The target is a cystatin domain-containing protein from Turnera subulata.

Target sequence: MLLVTIEAGGWAPIKDVEDLHVREVAQYAVSEHGRLKHLQLKLDKVVEGETQKDSGITYRLVLTVEEKGADTKDYTVVVVEENAKLHLKYFKKMT

Starting minibinder sequence: NNYETQIIKKKAGKYYIFVYDIKDSSYNKWAAFEIKDDDGDLSATYKSFNYEELKDAKFKLVKKDGKYSAEVISV

This is the structural model for those sequences.
Amino acid sequence: MLLVTIEAGGWAPIKDVEDLHVREVAQYAVSEHGRLKHLQLKLDKVVEGETQKDSGITYRLVLTVEEKGADTKDYTVVVVEENAKLHLKYFKKMT
Amino acid sequence: NNYETQIIKKKAGKYYIFVYDIKDSSYNKWAAFEIKDDDGDLSATYKSFNYEELKDAKFKLVKKDGKYSAEVISV
Repeated sequence: MLLVTIEAGGWAPIKDVEDLHVREVAQYAVSEHGRLKHLQLKLDKVVEGETQKDSGITYRLVLTVEEKGADTKDYTVVVVEENAKLHLKYFKKMT
Repeated sequence: NNYETQIIKKKAGKYYIFVYDIKDSSYNKWAAFEIKDDDGDLSATYKSFNYEELKDAKFKLVKKDGKYSAEVISV
């Protein structure tokens, strides 16, 4: 008998986007992107998000971000949390 | 002053203060505090930071029209 078990990690919605840790992950993403691109970015809020648990936790978030001298815009970001360290994987303006 | 605050509402009526040191015109130096409201006695409890000098921040806390505000009075 062939036993094939495929465990696919799924994305679970974040129930409270105002959670302190979720907000801190978002703040890391905005600060890190601003640092790398030499931009002055201010996190406004987390609009929605999902987590995927694997060897760590991956966060996929939609944020509103204020660019200096401009209106807020929506961004999609992906952050991987592993061993209490954060890594920015994706940061793109939504069009 | 060189500090900016943002109030974040968490579930179940809990609120956090994110305080930023903006001397360098960035938001990369921050700390988070929880607002405690004990029948109108407002206080802020330190929760986390990425910039240690902000963990001792003190605030003037005001509740007006059901909303909290925080002003940094010392660091």

Every structure and binding outcome here is a computed prediction; nothing has been measured.

## Asn28→Met

What does Asn28→Met do to the binder's affinity for the target? It lowers the predicted affinity, so the starting design remains the running best.

Asn28 sits in a binder loop, where it rests against the target's Ser31 and hydrogen-bonds to it. Methionine is longer and lacks the amide that makes this bond. Either difference could matter, but the mutant has no reliable bound structure to tell us which.

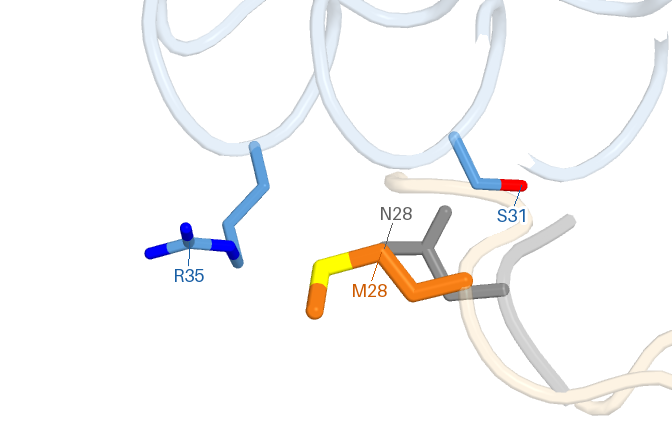
Asn28→Met, with the old side chain in gray, the new one in orange, and the target's Ser31 and Arg35 in blue. Each close-up shows one of several predicted models, with close polar atoms joined by dashes; the text counts only contacts that most of the models share.

## Tyr16→Phe and Phe18→Val

Which direction does binding move with Tyr16→Phe and Phe18→Val? Sharply downward in the prediction, and both mutations are dropped.

On the binder's second strand, Tyr16 leans on the target's Leu20, while Phe18 covers Leu20, Arg23 and Glu24 of the same helix. The mutant cannot be placed on the target with confidence. Losing an entire ring at 18 seems more disruptive than losing a hydroxyl at 16, though the two effects are not separated.

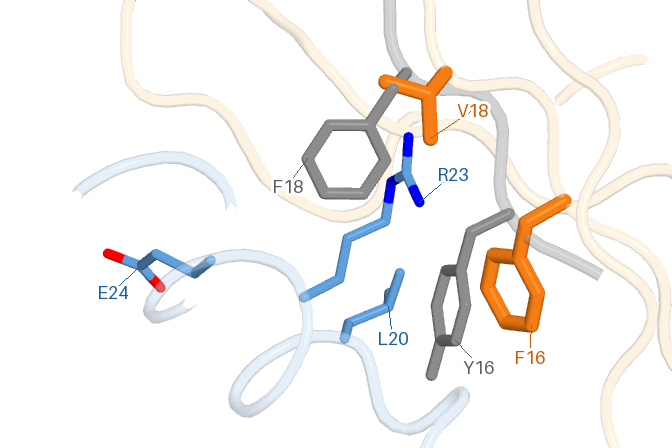
Phe18→Val and Tyr16→Phe beside the target's Leu20, Arg23 and Glu24.

## Ile8→Val and Phe18→Trp

Do Ile8→Val and Phe18→Trp reduce the binder's affinity? No, they are predicted to raise it, and this mutant becomes the running best.

On the first strand, valine keeps isoleucine's contact with the target's Arg23. Tryptophan still covers the target's Arg23 and Glu24, but trades Leu20 for Gln27. Those long polar side chains have carbon-rich stems that a broad ring can lie across. That may explain the gain, although valine could share the credit.

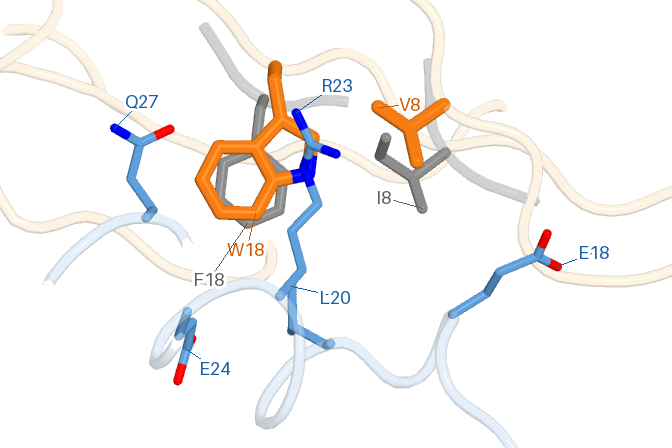
Phe18→Trp and Ile8→Val with the target's Glu18, Leu20, Arg23, Glu24 and Gln27.

## Lys10→Asp and Trp18→Phe

If the binder carried Lys10→Asp and Trp18→Phe, would its binding get stronger? No, it is expected to weaken, so neither mutation stays.

Lys10, on the binder's first strand, forms a salt bridge with the target's Asp16. Aspartate touches the target's Glu18 but puts a negative charge beside Asp16, even as the backbone of binder Lys11 gains a hydrogen bond there. Phenylalanine recovers the target's Leu20 while giving up Glu24 and Gln27. Both repulsion and reduced helix coverage could contribute.

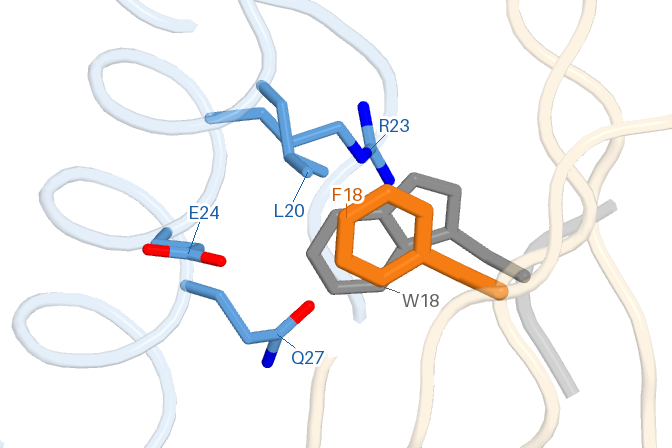
Trp18→Phe with the target's Leu20, Arg23, Glu24 and Gln27.

## Gln6→Trp and Ser25→Glu

Would Gln6→Trp and Ser25→Glu help or hurt the interaction? They hurt the modelled interaction badly, and the running best stands.

From the first strand, Gln6 touches the target's Lys42 and hydrogen-bonds to its Arg23 and the backbone of Leu43 and Asp44. Ser25, in the binder loop, bonds through its own backbone to the target's Gln40. No convincing complex emerges for the mutant. A bulky tryptophan probably cannot reproduce glutamine's network, though the glutamate may also be at fault.

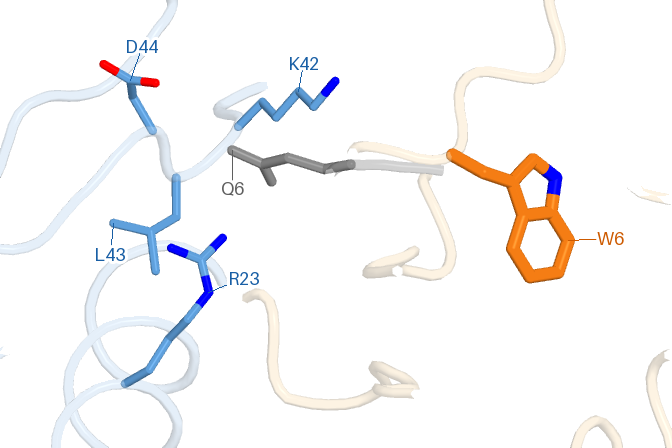
Gln6→Trp, laid onto the earlier design's pose, with the target's Arg23, Lys42, Leu43 and Asp44.

## Ala32→Arg and Lys47→Arg

How does the mutant with Ala32→Arg and Lys47→Arg compare with the running best? Its predicted affinity falls far short, and it is set aside.

Ala32 and Lys47, on the binder's third and fourth strands, only graze the target's Leu20. Large charged groups may be awkward neighbours for that hydrophobic residue, especially in place of a small alanine, but the mutant's placement is too uncertain to confirm this.

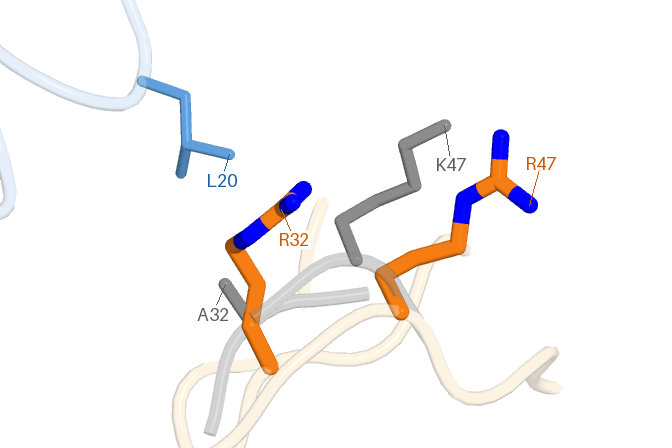
Ala32→Arg and Lys47→Arg near the target's Leu20.

## Lys9→Arg and Ala32→Val

What do Lys9→Arg and Ala32→Val do to affinity? Nothing meaningful; predicted affinity holds steady, and neither is carried forward.

On the first strand, arginine keeps lysine's charge and its faint contact with the target's Glu18. Valine settles against the target's Leu20, which alanine hardly reaches. A modest hydrophobic group appears to fit here, but the added contact brings the pair no clear benefit.

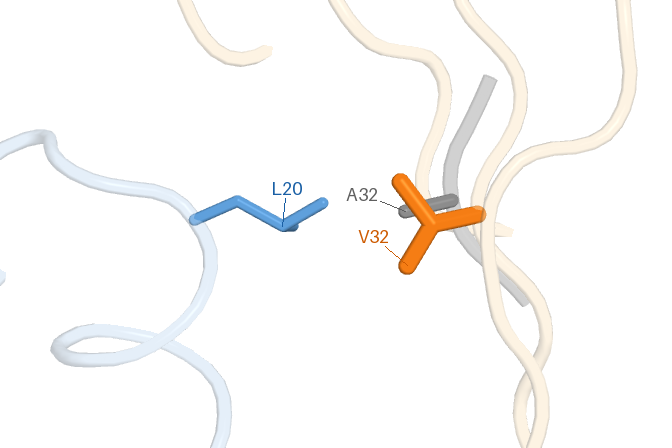
Ala32→Val beside the target's Leu20.

## Tyr20→His

Which way does binding move with Tyr20→His? Computed binding drops steeply, so tyrosine stays.

Tyr20, on the binder's second strand, both lies against the target's Gln27 and hydrogen-bonds to it. This mutation alone leaves the binder without a well-defined position on the target. Histidine is also aromatic and can form hydrogen bonds, but it probably lacks the reach to do both of tyrosine's jobs.

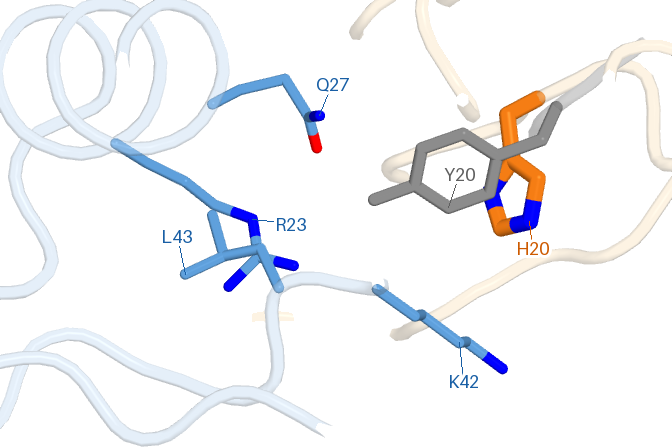
Tyr20→His with the target's Arg23, Gln27, Lys42 and Leu43.

## Lys10→Ser

Does Lys10→Ser reduce affinity for the target? No, predicted affinity rises, and Ser10 joins the running best.

The salt bridge to the target's Asp16 disappears, but binder Ser10 and Val8 now sit against the target's Glu18. The backbone of binder Lys11 bonds to Asp16 and Trp18 picks up the target's Leu20, while Gln6 loses its bond to the target's Leu43. A small neutral residue may let the strand settle against this acidic loop without the repulsion that aspartate brings.

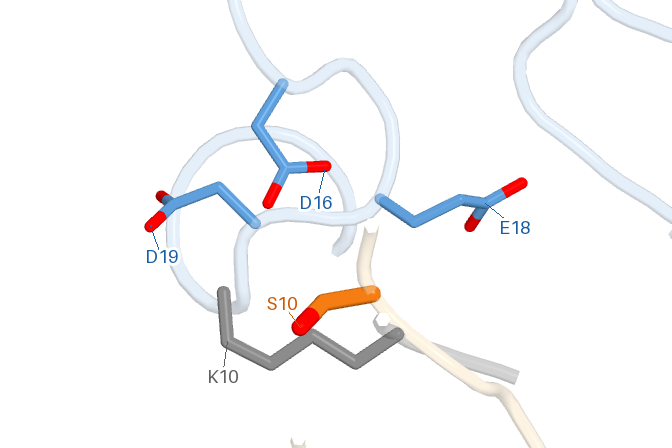
Lys10→Ser with the target's Asp16, Glu18 and Asp19.

## Lys47→Ser

If the binder carried Lys47→Ser, would it bind more tightly? No, it is predicted to bind more weakly, and lysine is retained.

Either residue only skims the target's Leu20, so the local contacts don't explain the result. The visible change is elsewhere: the backbone of binder Tyr27 loses a hydrogen bond to the target's Gln27, perhaps reflecting a small shift in how the binder sits.

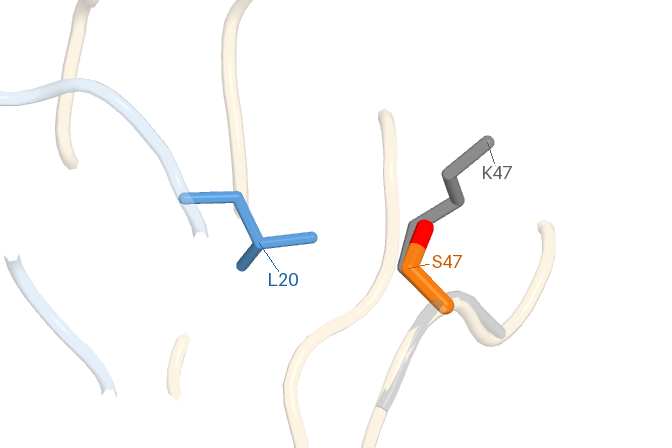
Lys47→Ser near the target's Leu20.

## Tyr20→Asn and Ser25→His

Would Tyr20→Asn and Ser25→His help or hurt? They hurt predicted binding greatly, and both are discarded.

His25 preserves the backbone hydrogen bond to the target's Gln40. Asn20, however, loses tyrosine's hold on the target's Gln27 and finds no lasting contact to replace it. Together with the Tyr20→His result, this suggests that shortening residue 20 is the main cost.

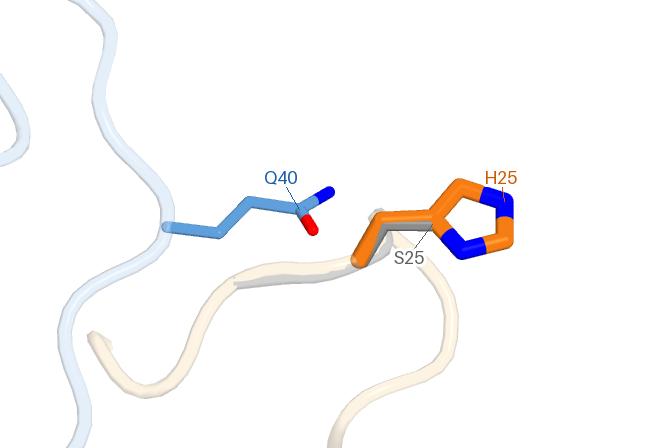
Ser25→His beside the target's Gln40.

## Tyr16→Leu and Asn28→Gly

How does the mutant with Tyr16→Leu and Asn28→Gly compare with the running best? It comes out ahead in predicted affinity and takes its place.

Both positions actually loosen their contacts: Leu16 just brushes the target's Leu20, and Gly28 its Ser31. Elsewhere, binder Ser26 gains the target's Arg35, Gln6 switches from the backbone of target Asp44 to that of Leu43, and Val8 and Ser10 leave the target's Glu18. Glycine's flexibility may let the loop sit more comfortably, but neither mutation is tested alone.

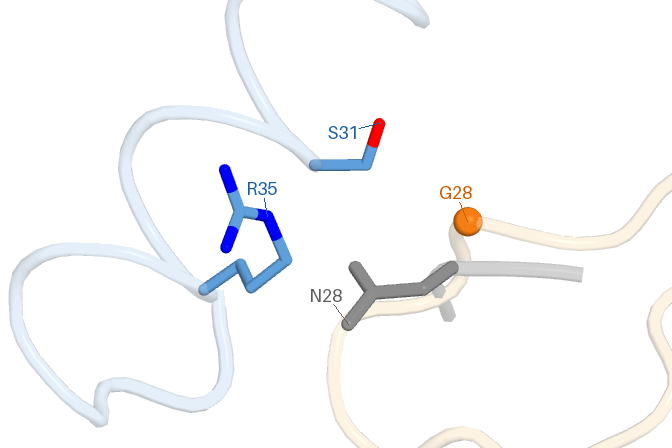
Asn28→Gly with the target's Ser31 and Arg35.

## Lys9→Arg and Ser26→Gly

What do Lys9→Arg and Ser26→Gly do to the binder's affinity? They lower it sharply in the prediction, leaving the running best unchanged.

Glycine gives up the contacts that Ser26 makes from the loop to the target's Ser31 and Arg35. Renewed contacts with the target's Glu18 and Asp44 do not compensate. Arg9 remains peripheral and appeared earlier in a neutral pair, so the missing serine is the likelier cause.

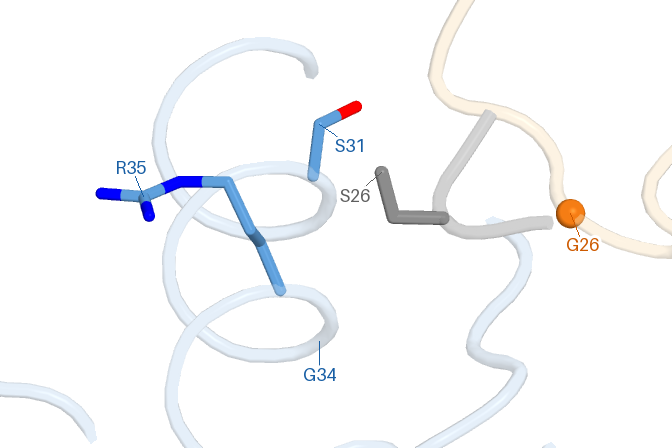
Ser26→Gly with the target's Ser31, Gly34 and Arg35.

## Glu4→Phe and Ser25→Met

Which direction does binding move with Glu4→Phe and Ser25→Met? Modelled binding moves far downward, and neither is kept.

On the first strand, Phe4 still touches the target's Lys42 but cannot form glutamate's salt bridge with it. Met25 gains packing and a backbone hydrogen bond with the target's Gln40, and contacts with its Glu18 and Asp44 return, yet binder Ser26 loses the target's Arg35. The lost charge pair, the altered loop contacts or both may outweigh those gains.

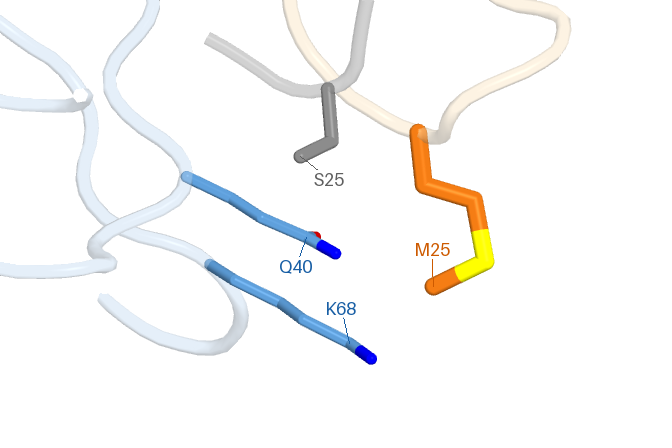
Ser25→Met with the target's Gln40 and Lys68.

## Tyr27→Phe and Gly28→Asp

Do Tyr27→Phe and Gly28→Asp reduce affinity? Yes, computed affinity falls, so the loop stays as it is.

Phe27 keeps tyrosine's packing against the target's Lys42 and its backbone bond to the target's Gln27. Asp28 adds a hydrogen bond to the target's Ser31, and first-strand contacts reshuffle. However, binder Tyr20 no longer lies against Gln27, and Ser26 slips off the target's Arg35. Replacing glycine may disturb the surrounding fit, though the missing hydroxyl could matter too.

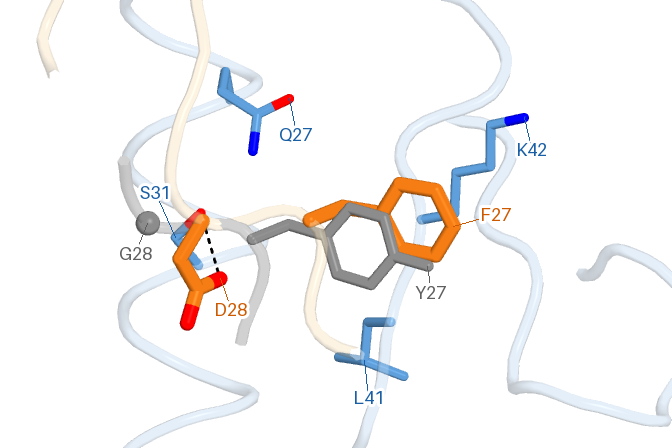
Tyr27→Phe and Gly28→Asp with the target's Gln27, Ser31, Leu41 and Lys42.

## Lys9→Phe and Tyr27→Val

If the binder carried Lys9→Phe and Tyr27→Val, would binding get stronger? No, it is expected to become much weaker, and the mutant is dropped.

Lys9 has only a glancing contact with the target's Glu18, whereas Tyr27 engages the target's Lys42 and Gln27. A short, branched valine may be unable to replace a ring lying along Lys42. With paired mutations and no trustworthy bound structure, that remains an inference.

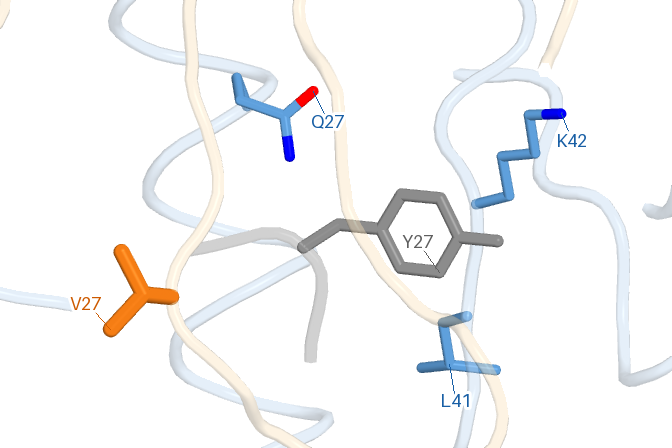
Tyr27→Val, laid onto the earlier design's pose, with the target's Gln27, Leu41 and Lys42.

## What this target wants

The overall best design carries Ile8→Val, Lys10→Ser, Tyr16→Leu, Phe18→Trp and Asn28→Gly. It is predicted to bind far better than the starting design, with a confidently modelled interface.

Final sequence: NNYETQIVKSKAGKYLIWVYDIKDSSYGKWAAFEIKDDDGDLSATYKSFNYEELKDAKFKLVKKDGKYSAEVISV

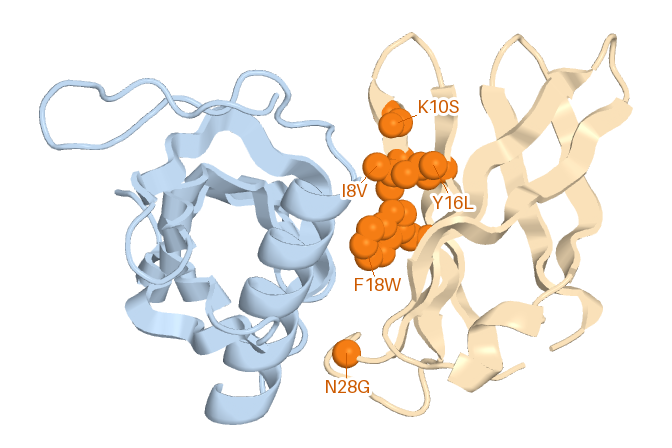
The final complex, with the target in pale blue, the binder in pale orange, and side chains that differ from the start as orange spheres.

The predictions favor large aromatic side chains across the target's helix from Leu20 to Gln27. Binder Trp18 spans that stretch, and Tyr20 supplies both packing and a hydrogen bond. Binder Trp30 and Ser48 also meet the helix, though neither is varied here.

Along the target's strand, the favored binder has Glu4 pairing with Lys42, an aromatic residue at 27 resting on the same lysine, and Gln6 linking the target's backbone to its Arg23. Small residues appear to suit other binder sites: a neutral serine at 10 near the acidic loop, Ser26 against the target's Ser31 and Arg35, and Gly28, at least alongside Leu16.

The predictions argue against shrinking the rings at binder positions 18, 20 and 27, or swapping Lys47 for serine. Paired mutations also caution against bulk at 6, negative charge at 10, arginine at 32, glycine at 26 and losing the acid at 4. An extra contact is not enough to recommend a mutation, since several mutants gain one while their predicted binding stays level or falls.